# Editing a minibinder against 4-hydroxyphenylpyruvate dioxygenase

The target was 4-hydroxyphenylpyruvate dioxygenase from Alphaproteobacteria.

Target sequence: MMPVNAPLHHVGVIQPDEETALAMMATLGLSEAYRGYVPQFHALCIFTHAVSGSPVEFVIPDGGPLLKFNKGAGGLHHLAFEVPDLAAVAAAFEAQGLRMLEPEPVKGAGPFLCNFLTPAATRGVIVEYVQPLPADWKG

Starting minibinder: PPPRVSLRTLMFLLAILMMGNGIPGTPERAERELRKILEEYRARGFVVPGFENATVDEILRDPETRRLIREVAEEVRDFLEWRAR

In silico complex, binder last:
Amino acid sequence: MMPVNAPLHHVGVIQPDEETALAMMATLGLSEAYRGYVPQFHALCIFTHAVSGSPVEFVIPDGGPLLKFNKGAGGLHHLAFEVPDLAAVAAAFEAQGLRMLEPEPVKGAGPFLCNFLTPAATRGVIVEYVQPLPADWKG
Amino acid sequence: PPPRVSLRTLMFLLAILMMGNGIPGTPERAERELRKILEEYRARGFVVPGFENATVDEILRDPETRRLIREVAEEVRDFLEWRAR
């Protein structure tokens, strides 16, 4: 089965703290659209506005292994593709012998569900898939 | 209720940590890093589903955990060898 051709939803960038992330946003002319905290990754995530195309997400860990990403320097962290149905994407990858991180999609830092491929599948590149929240989602 | 983190999420984070920092892909090194991760999550009040009443040592001794450690170690080793080519 062919992989879904999916648009890029966002690019994630780790920064060591919020002040550093805000400084980079100012340098790049970006502004905050919204933020959310992801407890299992110990990370504050700030999504920026995009005039066109896909926003940059700043990922600011306060604990856990992400603090040591790139030996603590941070940097370009993940790509996220938008899909209409995460279960279908997981099934397509399973048919290729690849597994996604979560058995069922989980709430991301914004108005979407998400899941990840394991890093071994993509030579250490972290790849996320996101699905817009269903209209009846409670959470 | 206490916050939860699955063993699979911990292994994902372990792989990212080891691949990104060039930590050798051996079971011994993977176990050492996983212990640190587990200790930190426990200190922050997280529970691992299926191990709600287990100590870190009990989690690390569990056969499924042992299998996942070997799997991550091999994946990290293969990645680092490939990158060095």

All structures and effects on binding described here were computed, and none was measured.

## Step 1: L17F/N21A

L17F/N21A seemed to diminish predicted affinity relative to the starting design. On the binder's first helix, F17 lay against target K68 just as the leucine had. N21, however, had hydrogen-bonded to the target backbone at K68 and K71, which an alanine side chain cannot do. That loss was the likelier cause, although the edits were not separated. The starting design remained the current lead.

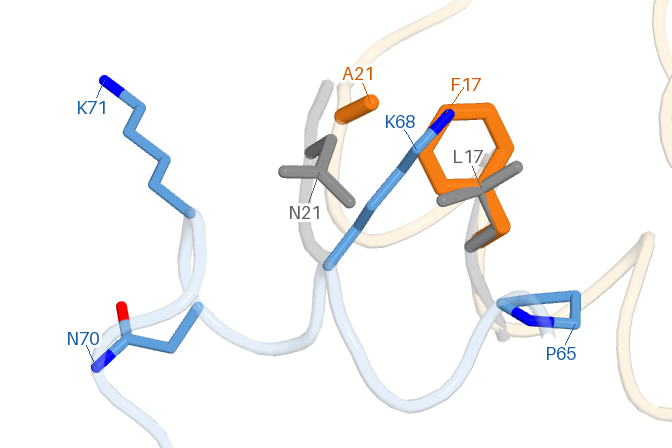
L17F/N21A near target P65, K68, N70 and K71, with old side chains in gray, new ones in orange and target residues in blue. These views use one predicted model apiece and draw its polar contacts as dashes; a bond that most other predictions lack is treated as absent in the text.

## Step 2: L13R/F46I

For L13R/F46I, the model gave reason to expect much weaker binding. It could not place this variant reliably. In the current lead, binder L13 sat among target F41, P65 and L66, while the loop residue F46 rested against target P39 and H42. A charge in that first, hydrophobic patch was plausibly costly, but the loss of the aromatic ring may also have mattered.

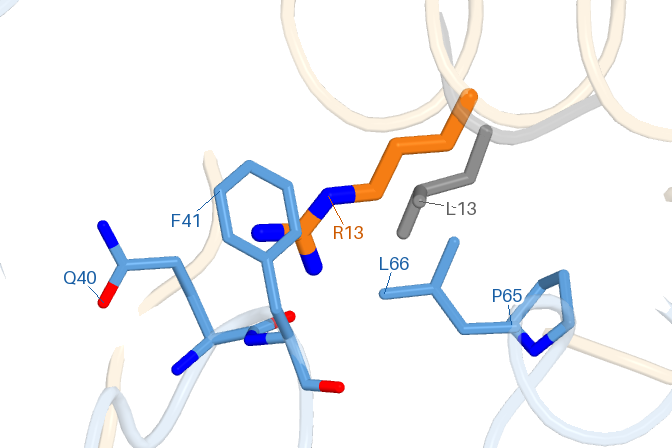
L13R near target Q40, F41, P65 and L66, with the variant laid onto the earlier design's pose.

## Step 3: M19R/L34F

Next came M19R/L34F, and the predicted call was enhanced binding. Binder M19 had touched target P119 and A120; the arginine kept P119 and reached G124 instead of A120. Position 34, in the second helix, had no steady target contact with either side chain. Elsewhere, binder S6 gained a hydrogen bond to target E102 and binder F12 met target I126, while binder N21 lost its bond to target K71. Neither edit could be credited alone, and both entered the current lead.

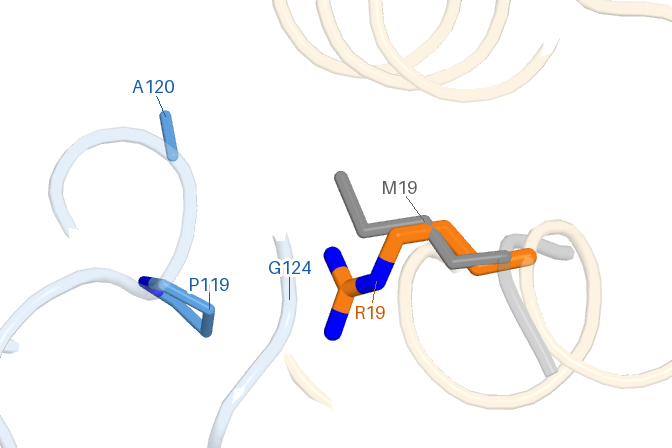
M19R with target P119, A120 and G124.

## Step 4: V5I

V5I — predicted call: worse. Both side chains touched target Q40 from the binder's N-terminal loop. With isoleucine, the backbone of binder R4 gained a hydrogen bond to Q40, but binder T9 lost contact with target Q40 and F41. The extra bulk may have nudged the start of the first helix off the surface. Valine was kept.

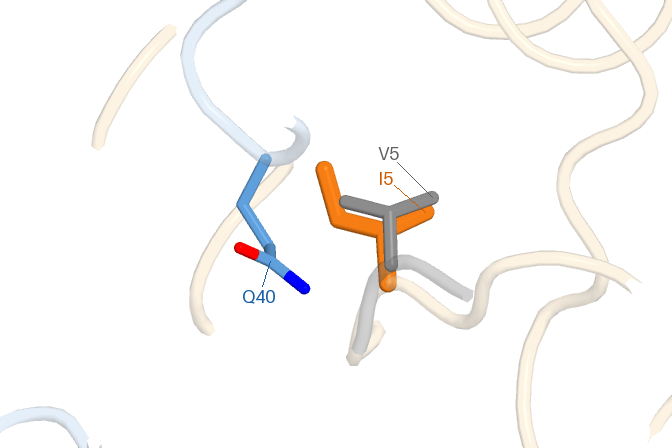
V5I beside target Q40.

## Step 5: R44L/E75R

R44L/E75R appeared to diminish predicted affinity sharply. No dependable complex emerged. Binder R44, in the second helix, had leaned on target H42 and engaged target D62 through a salt bridge and a backbone hydrogen bond. Leucine could supply neither polar interaction. E75R also reversed a charge on the fourth helix beside target A120, so either edit could have been responsible.

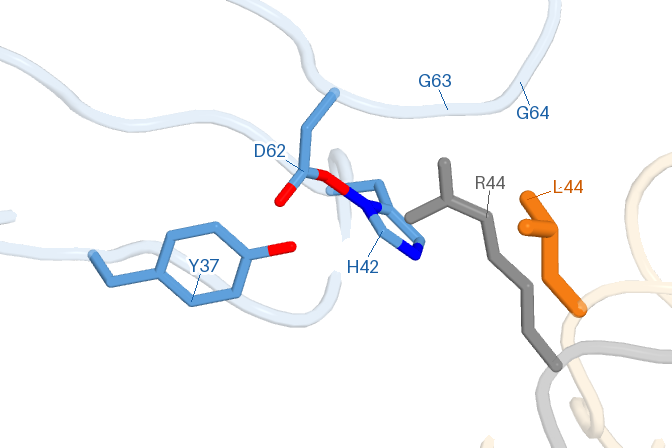
R44L with target Y37, H42, D62, G63 and G64.

## Step 6: E75F

With E75F, binding was expected to be much weaker. The glutamate had touched only target A120, whereas the ring also reached target P119 and G124. At the other end of the interface, binder V5 and T9 lost contact with target Q40. Perhaps the bulky ring shifted how the binder sat; added local contact did not make a better design.

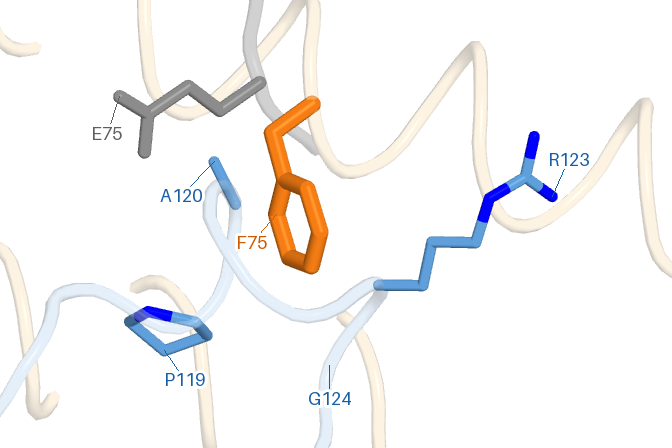
E75F with target P119, A120, R123 and G124.

## Step 7: I16T

The edit here was I16T, which was predicted to enhance binding. From the first helix, isoleucine had touched target L66, F69 and I126, and threonine kept only F69. Meanwhile binder N21 recovered its hydrogen bond to the backbone of target K71 and settled against that residue. A smaller side chain, still β-branched, may have let the end of the helix seat more closely. T16 joined the current lead.

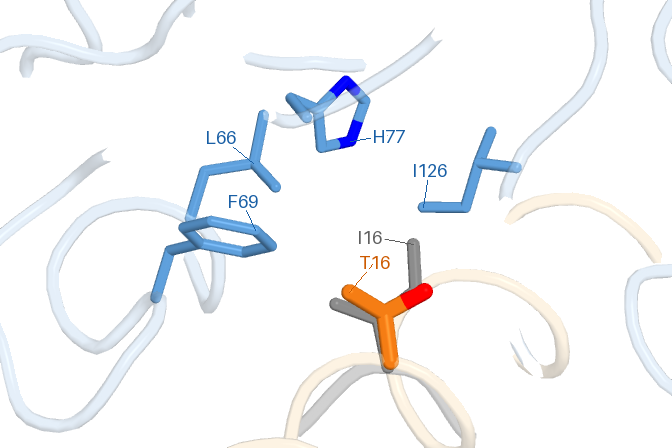
I16T among target L66, F69, H77 and I126.

## Step 8: F12Y

F12Y — predicted call: far worse. The model found no convincing placement for it. Binder F12 had occupied a hydrophobic pocket formed by target F41, L101, F116, P119 and I126. Tyrosine adds only a hydroxyl, so the result suggested that this pocket poorly accommodates the extra length or polarity. Phenylalanine stayed.

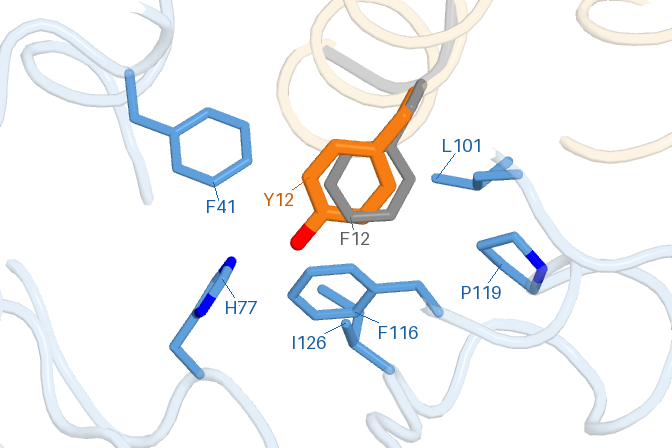
F12Y with target F41, H77, L101, F116, P119 and I126.

## Step 9: L13Y/I37L

L13Y/I37L seemed to cut predicted affinity severely. The binding mode again became uncertain. Binder L13 and I37 had both met target P65, from the first and second helices respectively, with L13 also touching target F41 and L66. Tyrosine may have been too large for that shared space, though the change of branching at position 37 could have contributed.

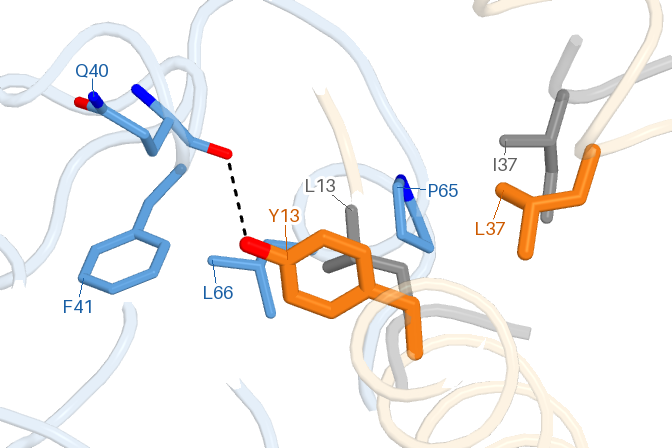
L13Y/I37L with target Q40, F41, P65 and L66.

## Step 10: G20S

For G20S, the prediction pointed to stronger binding. Binder G20, late in the first helix, had only grazed target N70 and K71. Serine made contact with target F69 and N70 and hydrogen-bonded to the N70 backbone. A small polar side chain apparently suited this loop, filling a gap while pairing with exposed main chain. S20 was carried into the current lead.

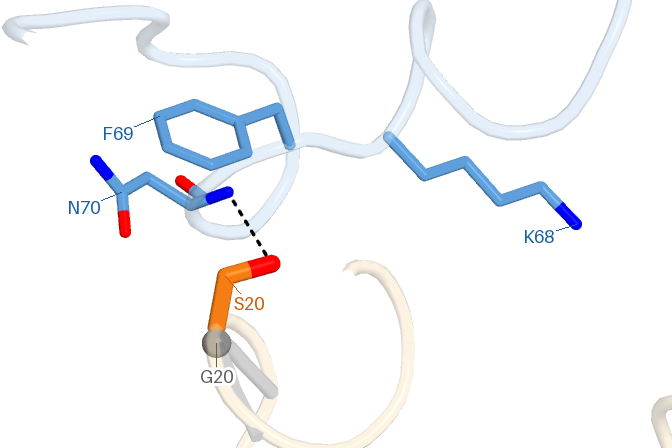
G20S beside target K68, F69 and N70.

## Step 11: I37T

I37T came next, and the predicted call was essentially no effect on binding. Threonine touched target P65 just as isoleucine had, suggesting that a smaller, more polar β-branched residue was enough for this contact. The current lead kept I37.

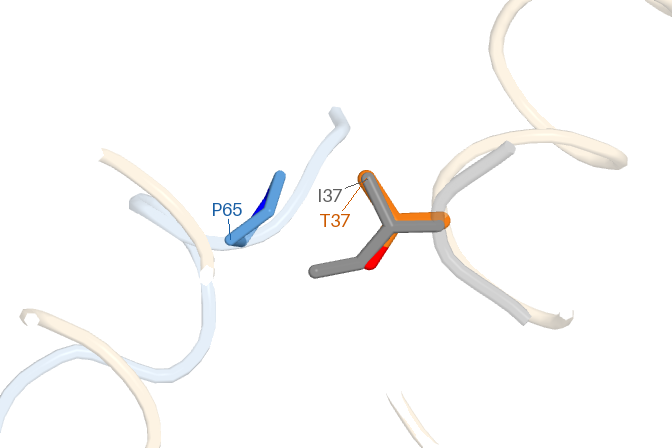
I37T beside target P65.

## Step 12: R8Q/R19F

R8Q/R19F — predicted call: far worse. Binder R8 had lain against target L101, close to the like charge of target R99. Glutamine removed that potential repulsion but scarcely reached L101. Binder F19 retained the arginine's contacts with target P119 and G124, while binder V5 lost target Q40 and binder L17 lost target P65. These changes did not reveal which edit cost more, and both arginines stayed.

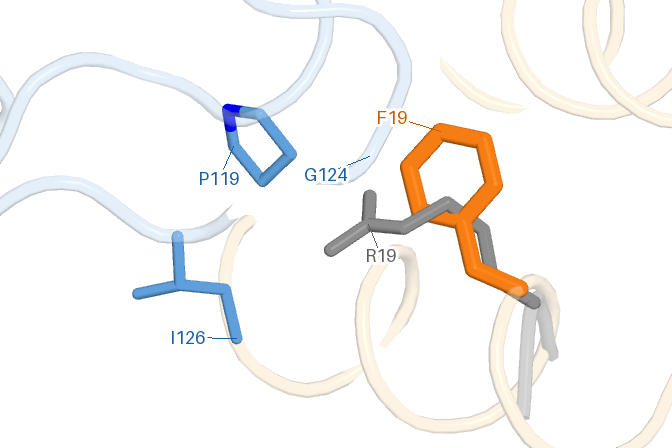
R19F with target P119, G124 and I126.

## Step 13: L13M/E40K

L13M/E40K appeared to lower predicted affinity greatly. The variant could not be positioned with any certainty. Methionine kept position 13 hydrophobic but changed the shape presented to target F41, P65 and L66. Binder E40, in the second helix, had hydrogen-bonded to the backbone of target G64, and a lysine side chain cannot act as an acceptor there. Either change might explain the result.

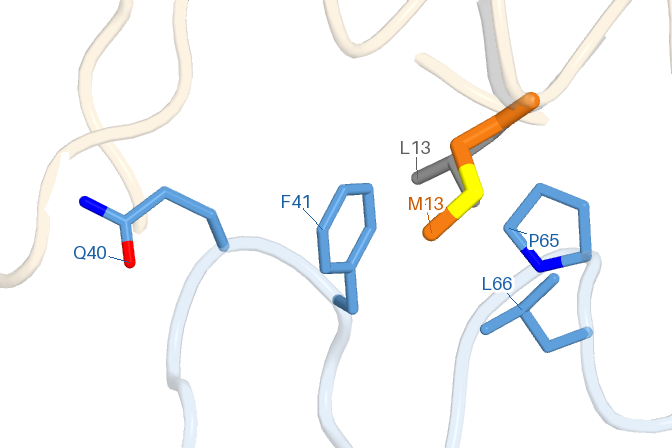
L13M with target Q40, F41, P65 and L66.

## Step 14: E40Y/F46L

With E40Y/F46L, there was reason to expect much weaker binding. Binder Y40 lay against target H42, G63 and G64 but lacked the glutamate's hydrogen bond. Binder L46 lost the ring's contacts with target P39, Q40 and H42. Binder R44 also let go of target D62, and binder L17 of target P65, although binder T9 gained target Q40. This whole flank seemed to loosen, with neither edit isolated as the cause.

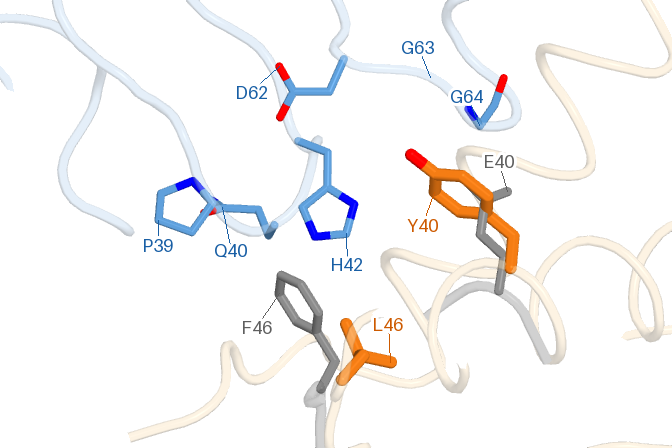
E40Y/F46L with target P39, Q40, H42, D62, G63 and G64.

## Step 15: F12Y/W82D

This step combined F12Y/W82D, and the predicted call was greatly reduced binding. Binder Y12 was placed in the pocket this time, hydrogen-bonding to target H77 but missing target F116. On the fourth helix, D82 replaced the tryptophan's contact with target R123 by a salt bridge. Binder R83 bonded to the R123 backbone, bringing like charges together, and binder V5 and L17 lost target Q40 and P65, respectively. The new polar interactions did not rescue F12Y, and the effect of W82D alone remained unknown.

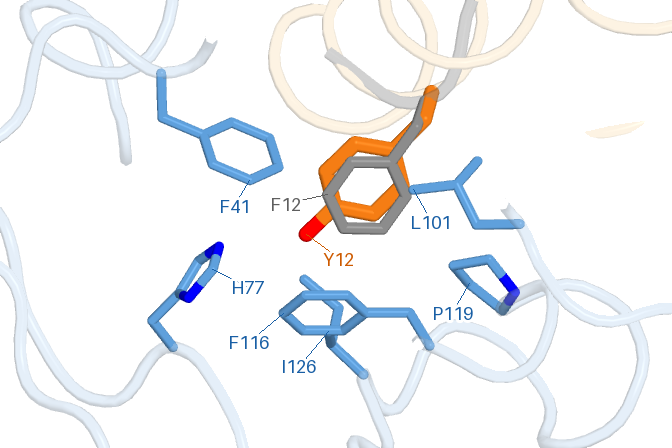
F12Y among target F41, H77, L101, F116, P119 and I126.

## Step 16: F46Y

F46Y — predicted call: no real difference. The ring stayed against target P39 and H42, giving up target Q40 and adding a hydrogen bond to the P39 backbone. Target Q40 gained binder T9 but lost binder Y41, and the salt bridge from binder R44 to target D62 disappeared. Gains and losses may have cancelled, and this loop position evidently had room for a hydroxyl. F46 was retained.

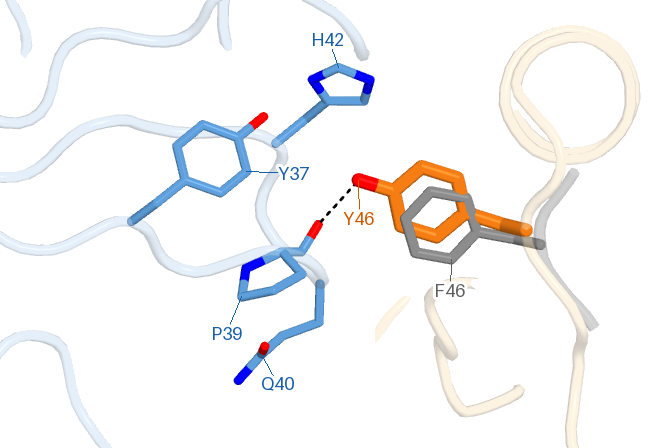
F46Y with target Y37, P39, Q40 and H42.

## Step 17: R19M/S20F

R19M/S20F seemed to diminish predicted affinity substantially. Binder M19 kept target P119 but lost G124. Binder F20 touched target F69 and I126, giving up the serine's contact and hydrogen bond with target N70. Binder T16 lost target F69, and binder S6 lost its bond to target E102. Since methionine had been tolerated in the starting design, crowding by the new ring was the likelier explanation, though unproven.

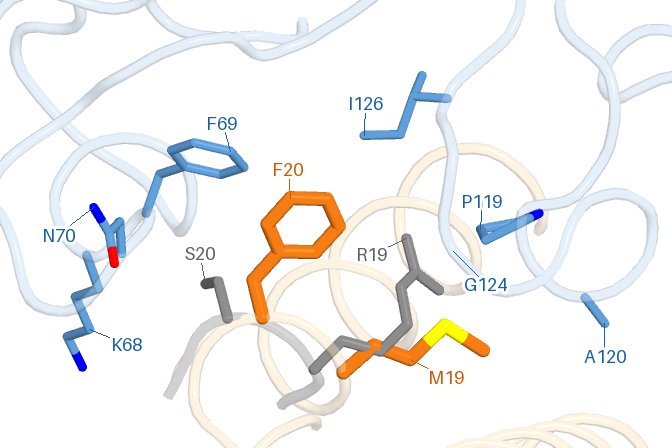
R19M/S20F with target K68, F69, N70, P119, A120, G124 and I126.

## Step 18: T9R/S20R

For T9R/S20R, the model indicated much weaker binding. It gave no trustworthy arrangement of the complex. Binder T9 had touched target F41 and hydrogen-bonded to target E102, while binder S20 had fitted against target F69 and N70. Arginine might in principle pair with E102, but long, charged side chains probably overfilled one or both sites.

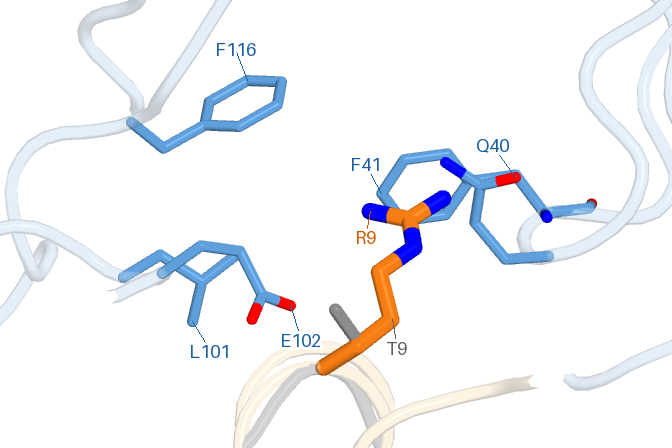
T9R near target Q40, F41, L101, E102 and F116, with the variant laid onto the earlier design's pose.

## Step 19: R44Q

R44Q was predicted to leave binding about where it was. Glutamine gave up the salt bridge and backbone hydrogen bond to target D62 and hydrogen-bonded to target H42 instead. The salt bridge therefore looked dispensable, at least with another polar contact in its place. The current lead kept R44.

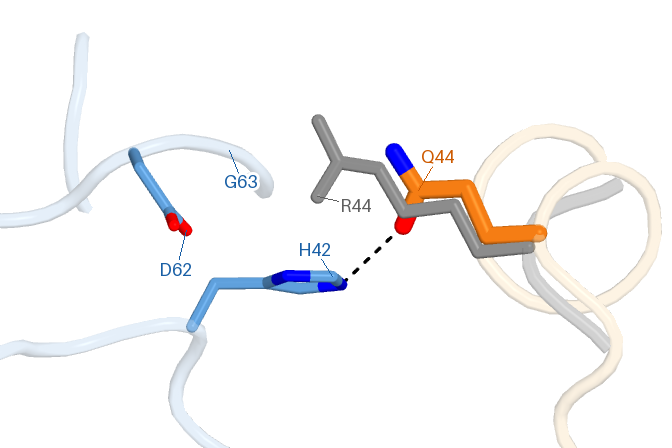
R44Q with target H42, D62 and G63.

## The final design

The best design was the one reached in step 10, carrying I16T/M19R/G20S/L34F. It was predicted to bind far better than the starting design, and its interface was modelled with confidence.

Final sequence: PPPRVSLRTLMFLLATLMRSNGIPGTPERAEREFRKILEEYRARGFVVPGFENATVDEILRDPETRRLIREVAEEVRDFLEWRAR

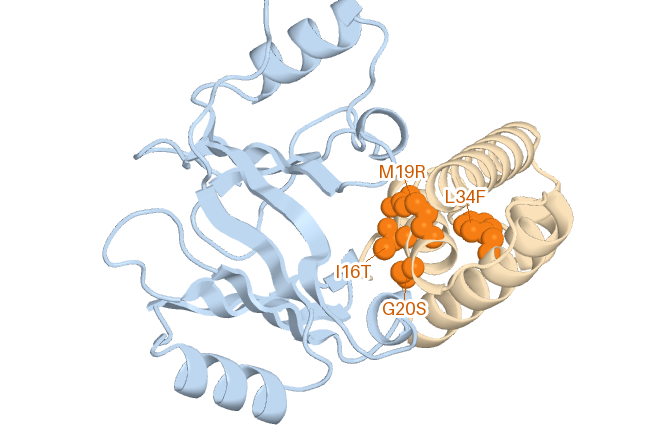
The whole final complex, with the target in pale blue, the binder in pale orange and side chains that differ from the start as orange spheres.

## What this target wants from a binder

The predictions favored a first helix with a closely fitted hydrophobic center. Binder F12 filled the pocket of target F41, L101, F116, P119 and I126, and both variants with tyrosine there fared badly. Binder L13 covered target F41, P65 and L66. Every replacement of it also fared badly, though always alongside another edit.

Toward the end of that helix, small polar side chains were preferred: threonine at 16 against target F69, and serine at 20 bonding to the backbone of target N70. Binder N21 added backbone bonds to target K68 and K71. R19 lay against target P119 and G124, but its benefit was never separated from that of F34. At the other end, valine suited position 5 better than isoleucine, and binder S6 and T9 bonded to target E102.

On the flank, the predictions were consistent with keeping binder E40 as an acceptor for the backbone of target G64, and an aromatic ring at 46 against target P39 and H42. There was some latitude here, with threonine tolerated at 37, glutamine at 44 and tyrosine at 46.

The changes to avoid, by these predictions, were a hydroxyl on the ring at 12, a bulky ring at 75 and, less certainly, large side chains at 9 and 20 or the removal of R8. New contacts and salt bridges were no guarantee of improvement when the rest of the interface lost its fit.